# Nanobody mutations against a bacterial globin: questions and answers

Target, a globin of the protozoan/cyanobacterial family from an unclassified Bacteriovorax (possibly one domain of a longer protein): MNSEKDHILQVVRSFYAIAINDVFIGYHFRKISSDPNGHKTIHSDLGAFEDHIPKVVDFWASQLIEGHTPEFNRPNVLKIHEYLKIRRGEVGRWIVLFKENLSKHQSEETKSFNQRWLAKIDLFEAAFIKYYFSAK

Starting binder, a 118-residue nanobody (VHH): EVQLVESGGGLVQAGGSLRLSCAASGSISLGFYRRWYRQAPGKQRELVASIWSDGSTNYVDSVKGRFTISRDNAENTLYLQMNSLKPEDTAVYYCWDPDVGLVSDSYWGQGTQVTVSS

Predicted starting complex, target first:
Amino acid sequence: MNSEKDHILQVVRSFYAIAINDVFIGYHFRKISSDPNGHKTIHSDLGAFEDHIPKVVDFWASQLIEGHTPEFNRPNVLKIHEYLKIRRGEVGRWIVLFKENLSKHQSEETKSFNQRWLAKIDLFEAAFIKYYFSAK
Amino acid sequence: EVQLVESGGGLVQAGGSLRLSCAASGSISLGFYRRWYRQAPGKQRELVASIWSDGSTNYVDSVKGRFTISRDNAENTLYLQMNSLKPEDTAVYYCWDPDVGLVSDSYWGQGTQVTVSS
């Protein structure tokens, strides 16, 4: 249980380090940065997300870890992204970066866990596409 | 938004039984595992029972042998059969599903009150 949550934290922190500086989607992450000047720079420090990362870890723990009780009662992942006006190609970019990052954290211990995570990512992608881009 | 709606609570004497039900508002396929939680006055919400899509179950020790979690995938409904109820089972009972986290403003619905009198 604790090792699974530590794995989630490691993957999430690694992903944010990649995503906040990505030329295609990084600007969305800079909008949610704790740094008041984060939206004005191409490069942002991971420390600007210290308040955000625990909520993301809690979300994934609630999806993936048997017996994990959510600590933050602000789910509705689809609705909370509405203000970002995410484009369809950006969903695809996010998925690619996340899956590539997840593969860098694979070991014999995490292989089964990561397979469940990939299945959730596919579900998440489909839900995003349906919510934002269906029946425009 | 989709919400989980609990029902079946009430006032019952110690030793009695109740059957709780949980349905999603709207046409959502609930996830691969589902849970019942409870929250007694002044206490934190605690896990009571869980059931996986393959039918396997887990229970907190205090309810083993007395409570049975089950699911009806055709009706998209989760149940908790509570037998041999004790005053310490008095709580608001909540169902939970991880997929609600994508589409609902809260993991938690209103719950259903269970009160067990001695």

Q: Where does the starting nanobody sit?

A: It covers the target's loop from Ile65 to Asn76 and the helices on either side. This surface is mixed: Glu66 is acidic, Lys79 and Lys120 are basic, and Pro70, Val77 and Phe124 are greasy. In the starting model, the binder's Arg35 and Trp52 meet the stretch around Glu66, its Asp99 pairs with Lys120, and its long CDR3 runs along Asn73 to Leu78.

Q: How should the contacts and outcomes be read?

A: A structure prediction model supplies both the structures and the outcomes; no experiment has tested whether any of these nanobodies binds. Each variant is compared with the incumbent, the best design so far. Residues are numbered sequentially along each chain, not by an antibody scheme.

## D105N/Y107R

Q: Both mutations fall in CDR3. The binder's Asp105 hydrogen-bonds to the target's Asn76 and forms a salt bridge with Lys79. Tyr107 hydrogen-bonds to Ser62, lies against Pro70 and Pro75, and uses its backbone to reach Asn73. What if they become Asn and Arg together?

A: The modelled interaction gets weaker, and the starting design stays the incumbent. The model finds no reliable placement for this variant, so its new contacts can't be read. One inference is that losing a negative charge and gaining a positive one near the target's Lys79 is unfavorable, but the pair can't show which mutation matters.

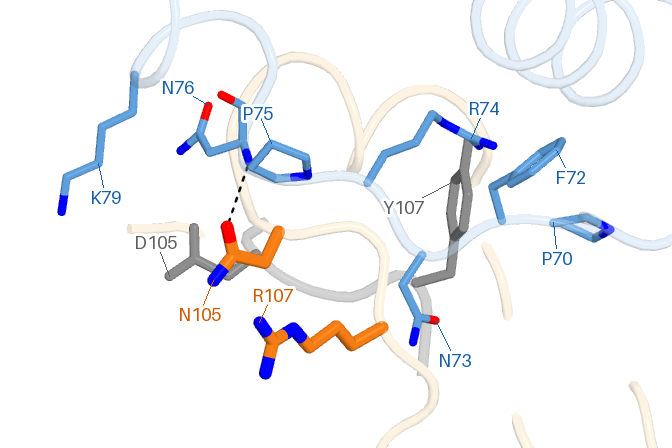
D105N/Y107R, with the old side chains in gray, the new ones in orange and target residues including Pro70, Asn73, Asn76 and Lys79 in blue. Throughout, dashed lines are the polar contacts of just the one model drawn; some don't hold up in repeat predictions, and the text doesn't count them.

## S56V

Q: Ser56 is in the binder's CDR2 and has no lasting contact with the target. Does a greasy Val change anything there?

A: The modelled interaction stays about the same, so the incumbent is kept. Val56 finds no lasting contact either, which probably explains the small effect.

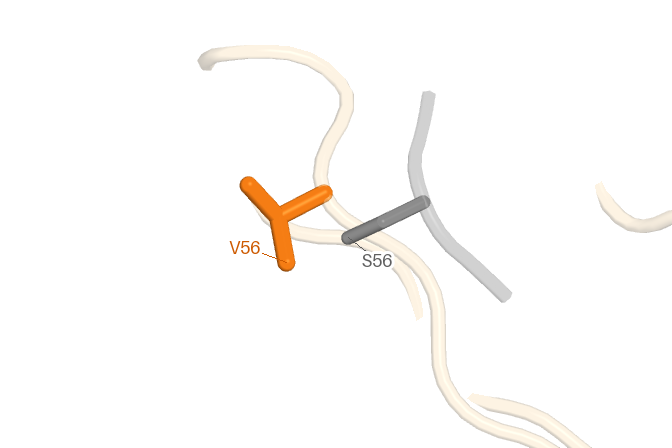
S56V, where no target residue is close enough to be drawn.

## S106D

Q: In CDR3, the binder's Ser106 hydrogen-bonds to the target's Asn73. What does a negatively charged Asp do in its place?

A: The modelled interaction gets weaker, and the variant is dropped. Again the model settles on no trustworthy pose, so the contacts offer no explanation.

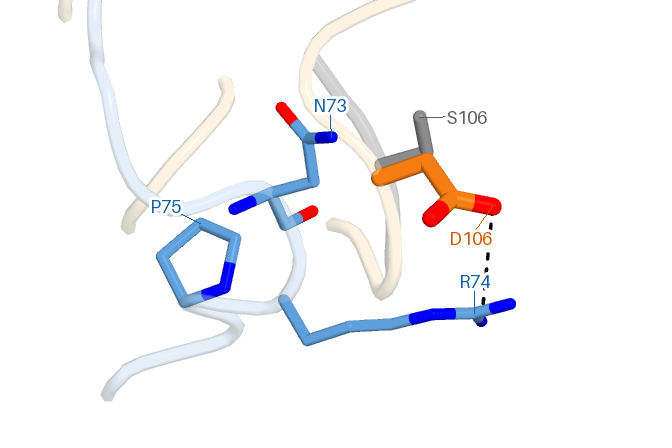
S106D beside the target's Asn73, Arg74 and Pro75.

## R35K

Q: Arg35, in CDR1, hydrogen-bonds to the backbone of the target's Ile65 and His68. How does Lys, also positive but smaller, compare?

A: The modelled interaction gets stronger, and R35K joins the incumbent. Lys35 hydrogen-bonds to the backbone of Glu66 and His68 and rests against Glu66. The binder's Phe32 and Tyr33 also gain contacts, with Arg116 and Gln63, while Tyr107 loses its hydrogen bond to Ser62. A likely reason is that Lys keeps the positive charge beside acidic Glu66 in a smaller side chain.

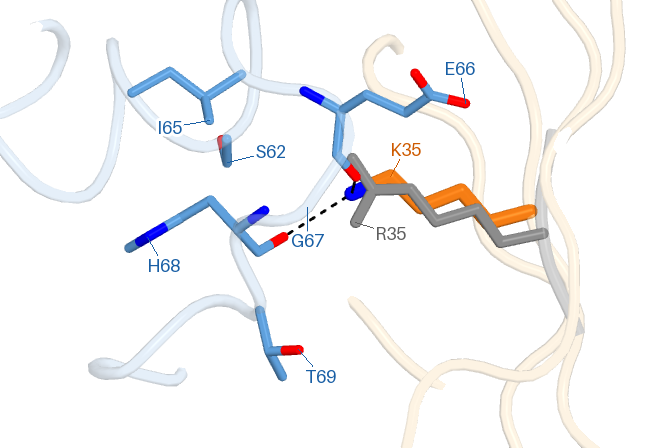
R35K among target residues including Ile65, Glu66 and His68.

## Y33L/W96Y

Q: Tyr33, in CDR1, hydrogen-bonds to the target's backbone from Ser62 to Ile65 and lies against Gln63, Leu64 and Glu66. Trp96, in CDR3, rests on Ser62 and Pro70. What if they become Leu and Tyr?

A: The modelled interaction gets stronger, and both mutations are carried forward. Leu33 now touches only Glu66, and Tyr96 only Pro70. Elsewhere, the binder's Trp52 gains Leu64 and Asp99 pairs with Lys120, but Asp105 loses its salt bridge with Lys79. The smaller side chains may let neighboring residues settle better, though the credit can't be divided between the two mutations.

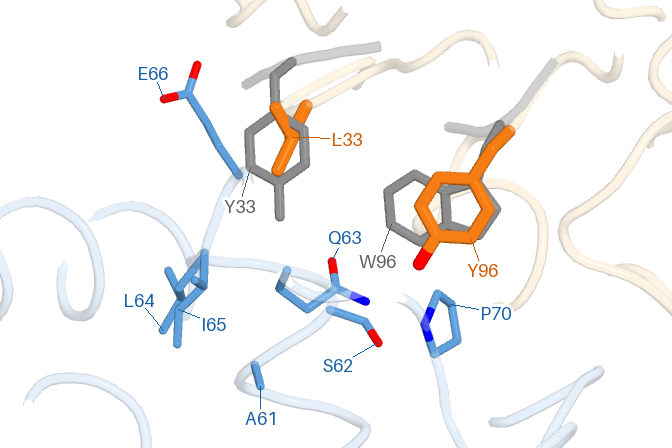
Y33L/W96Y near target residues including Ser62, Gln63, Leu64, Glu66 and Pro70.

## L102Q

Q: Leu102, in CDR3, sits against the target's Phe59, Val77, Leu78 and Phe124, and its backbone pairs with that of Val77 and Leu78. Can a polar Gln replace it?

A: The modelled interaction is essentially unchanged, and the incumbent keeps Leu102. Gln102 preserves both backbone hydrogen bonds but lies only against Leu78. The retained backbone pairing may offset the lost greasy contact.

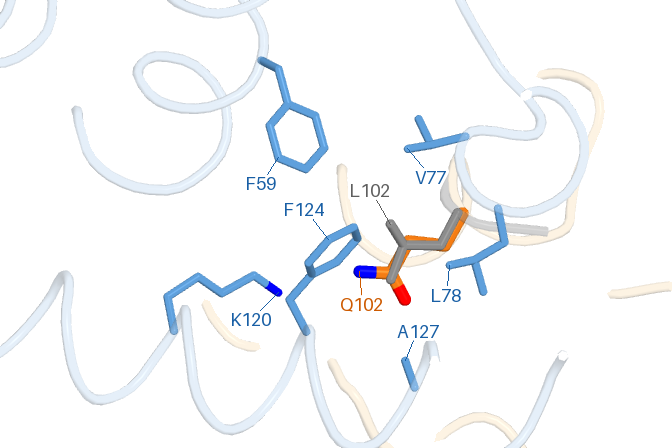
L102Q near target residues including Phe59, Val77, Leu78 and Phe124.

## S104P

Q: Ser104, in CDR3, makes a backbone-to-backbone hydrogen bond with the target's Asn76. How does Pro fare?

A: The modelled interaction gets weaker, so Ser104 stays. Pro104 loses that bond and only grazes Asn73, while the binder's Gly101 and Leu102 lose their backbone bonds to Val77. New contacts from Leu30 to Phe124 and Ala127 don't make up the difference. Proline is rigid and less able to form backbone hydrogen bonds, which probably disrupts this stretch.

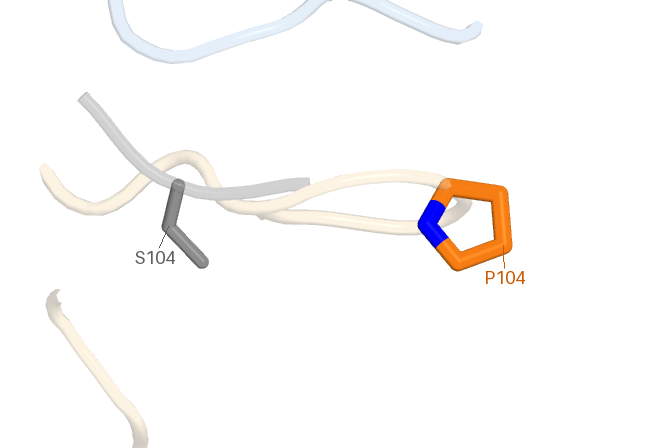
S104P, with the old binder laid onto the new pose and no target residue close enough to be drawn.

## S27G

Q: Ser27, in CDR1, has only a faint contact with the target's Lys130. What if its side chain is removed by changing it to Gly?

A: The modelled interaction gets weaker, and the mutation isn't kept. Gly27 has no lasting contact with the target. Losing so faint a touch hardly accounts for the result, so the cause remains open.

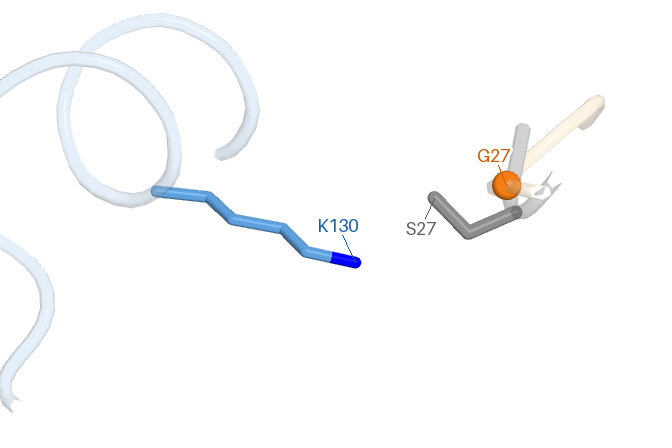
S27G beside the target's Lys130.

## L30N/S106D

Q: Leu30, in CDR1, just grazes the target's Leu123, and Ser106, in CDR3, just grazes Pro75. What happens when both become polar or charged, as Asn and Asp?

A: The modelled interaction holds level, and neither mutation is adopted. Asn30 lies against Leu123, Asp106 has no lasting contact, and the binder's Ile28 gains Ala127. Both original contacts are slight, which may be why so little changes. Asp106 accompanied a weaker result in the starting design, but here the background differs and L30N is present too.

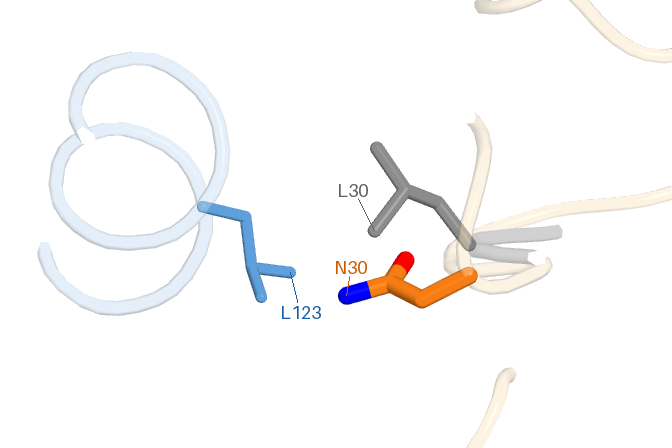
L30N beside the target's Leu123.

## P98Q

Q: Pro98, in CDR3, rests against the target's Gln63. Would Gln, which can form hydrogen bonds, do better?

A: The modelled interaction gets weaker, and Pro98 remains. Gln98 does gain hydrogen bonds to Gln63 and Lys120, and Asp105 regains its salt bridge with Lys79. But the binder's Phe32 loses Arg116 and Lys120, and Trp52 loses Leu64. The likely inference is that the new polar contacts don't repay the lost aromatic ones.

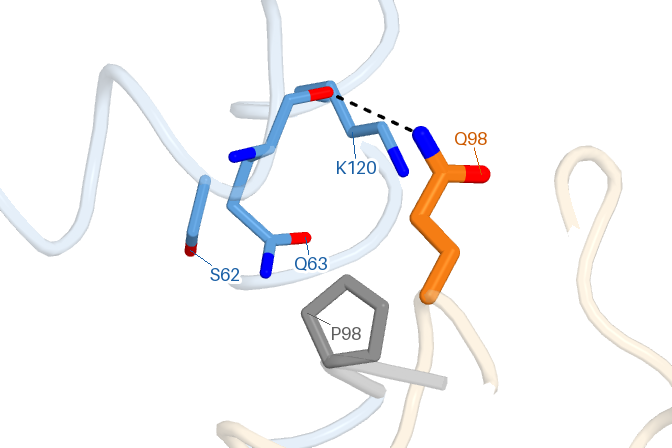
P98Q near the target's Ser62, Gln63 and Lys120.

## F32W/N58T

Q: Phe32, in CDR1, lies against the target's Arg116, Lys120 and Leu123. Asn58, in CDR2, rests on Glu66. What do a larger Trp and a Thr do together?

A: The modelled interaction gets weaker, and both original residues stay. Trp32 reaches Leu64 but loses Leu123, while Thr58 adds a hydrogen bond to Glu66. The binder's Trp52 loses its contacts with Leu64 and Arg116 and its hydrogen bond to Glu66. The bulkier Trp32 may crowd Trp52, but the pair doesn't isolate either mutation's effect.

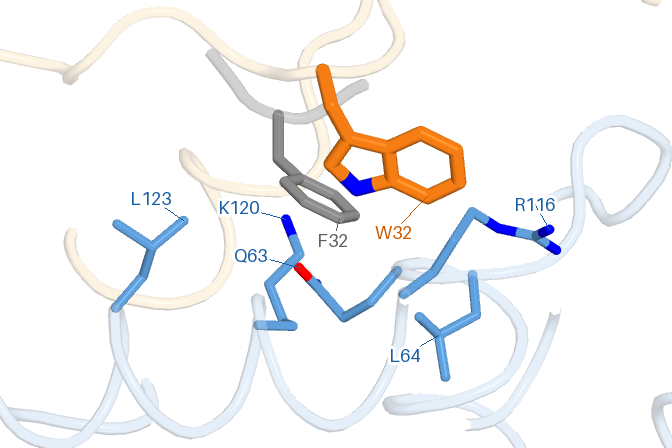
F32W near target residues including Leu64, Arg116, Lys120 and Leu123.

## Y96L

Q: Tyr96, in CDR3, lies against the target's Pro70. Does it need to be aromatic?

A: The modelled interaction barely shifts, so the incumbent keeps Tyr96. Leu96 also rests on Pro70, although Trp52 loses Leu64. Either greasy surface seems able to cover the proline.

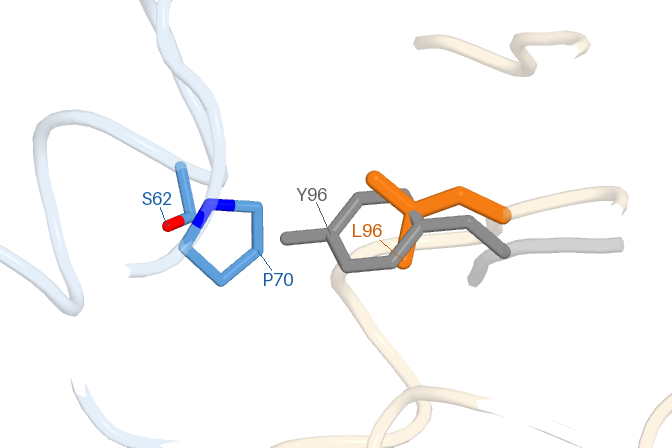
Y96L beside the target's Ser62 and Pro70.

## S50P

Q: Ser50, in CDR2, hydrogen-bonds to the target's Glu66. What if it becomes Pro, whose side chain can't form that bond?

A: The modelled interaction gets stronger, and S50P enters the incumbent. Pro50 lies against Glu66 instead. That exchange alone doesn't explain the gain; proline's rigidity may help steady the loop.

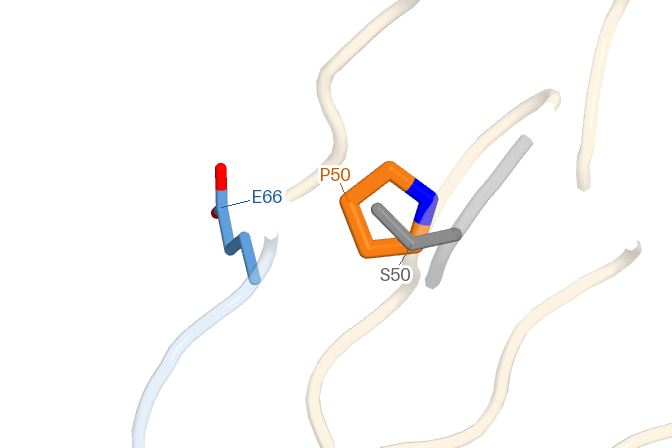
S50P beside the target's Glu66.

## W52Q

Q: Trp52, in CDR2, covers the target's Leu64, Glu66 and Arg116 and hydrogen-bonds to Glu66. Is the hydrogen bond enough if Gln takes its place?

A: The modelled interaction gets weaker, and Trp52 stays. Gln52 keeps its bond and contact with Glu66 but loses Leu64 and Arg116. Asn58 also loses its hydrogen bond to Glu66, and Leu102 loses Phe59 and Leu78. Gln probably lacks the broad aromatic surface needed here.

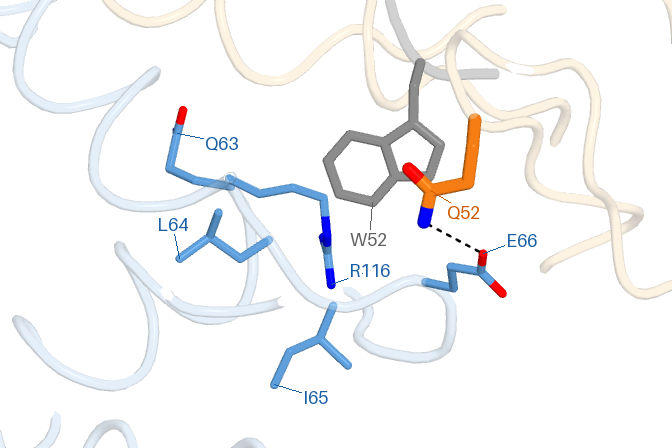
W52Q near target residues including Leu64, Glu66 and Arg116.

## D105N

Q: In the incumbent, Asp105 of CDR3 hydrogen-bonds to the target's Asn76 but no longer pairs with Lys79. What does neutral Asn do on its own?

A: The modelled interaction is about as strong as before, and Asp105 is retained. Asn105 keeps the hydrogen bond to Asn76, and with no salt bridge left to lose, the missing charge may cost little.

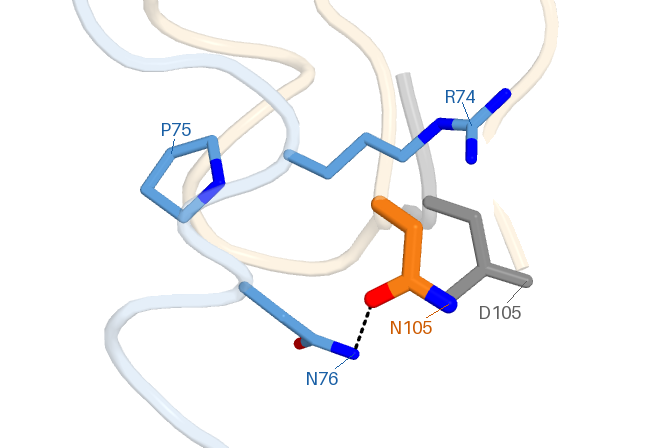
D105N beside the target's Arg74, Pro75 and Asn76.

## S106T

Q: Ser106, in CDR3, has only a slight contact with the target's Pro75. Does the slightly larger Thr alter that?

A: The modelled interaction shows no real change, and Ser106 stays. Thr106 makes the same slight contact, while Tyr107 gains Arg74. Such a small change in size probably matters little at this spot.

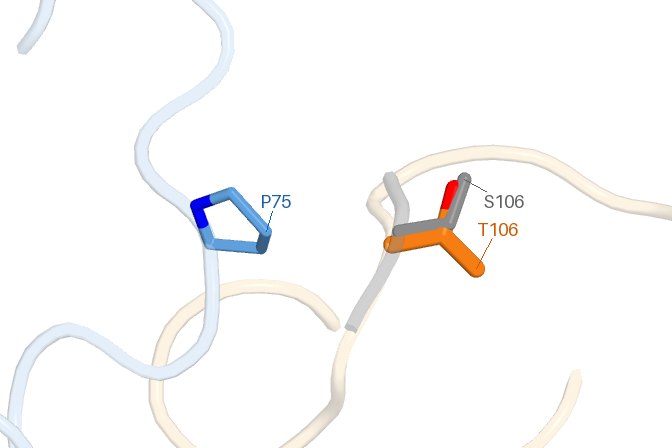
S106T beside the target's Pro75.

## Y107R

Q: Tyr107, in CDR3, now lies against the target's Pro70. What does a positively charged Arg do there by itself?

A: The modelled interaction comes out about even, and the incumbent keeps Tyr107. Arg107 gives up Pro70 but hydrogen-bonds to the backbone of Phe72. One contact may roughly compensate for the other.

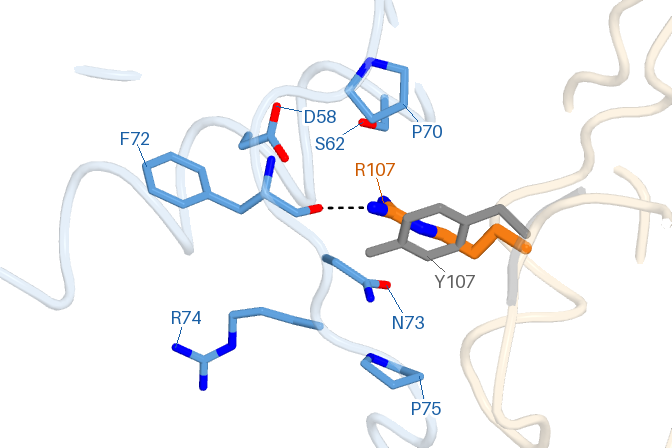
Y107R near target residues including Pro70, Phe72, Asn73 and Arg74.

## The design after all the variants

Q: Which design is the overall best?

A: It is the starting nanobody with R35K, Y33L, W96Y and S50P, and its modelled interaction is far stronger than the starting design's.

Final binder: EVQLVESGGGLVQAGGSLRLSCAASGSISLGFLRKWYRQAPGKQRELVAPIWSDGSTNYVDSVKGRFTISRDNAENTLYLQMNSLKPEDTAVYYCYDPDVGLVSDSYWGQGTQVTVSS

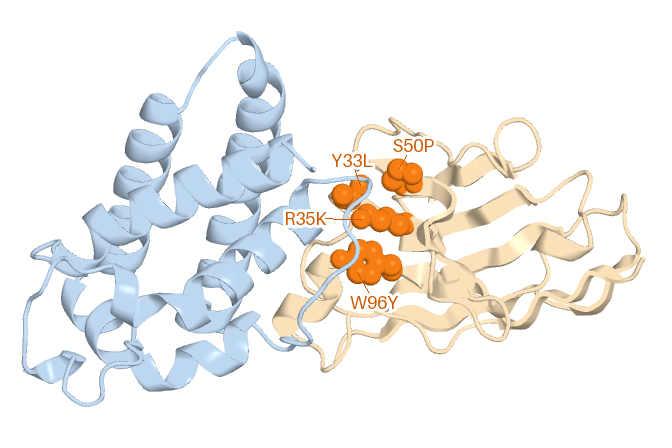
The whole final complex, with the target in pale blue, the binder in pale orange and the side chains that differ from the start as orange spheres.

## What this target wants from a binder

Q: Which positions carry the interface, and what does each need?

A: Around the target's Glu66, the predictions favor Lys over Arg at position 35, Pro over Ser at 50, and a broad Trp rather than Gln at 52. At 32, Phe covers the helix residues Arg116, Lys120 and Leu123; Trp looks worse there, but was tried only alongside N58T. Leu33 and Tyr96 are favored as a pair over Tyr and Trp, and Leu serves about as well as Tyr at 96, against Pro70.

In CDR3, Pro98 is favored over Gln. Position 102 accepts Leu or Gln, with its backbone pairing to Val77 and Leu78 kept in both. Asp99 pairs with Lys120 in the final model, though no variant tests it.

Q: What is best avoided?

A: The predictions disfavor Pro at 104, where backbone bonding to Asn76 is lost, and Gly at 27, for reasons the contacts don't reveal. Adding hydrogen bonds at the expense of aromatic contacts also looks unwise, as P98Q suggests. Asp at 106 is doubtful: it is weaker alone in the starting design but neutral later beside L30N, while Thr is neutral. D105N and Y107R are weaker together at the start yet neutral singly in the later incumbent, so their effect may depend on the surrounding design.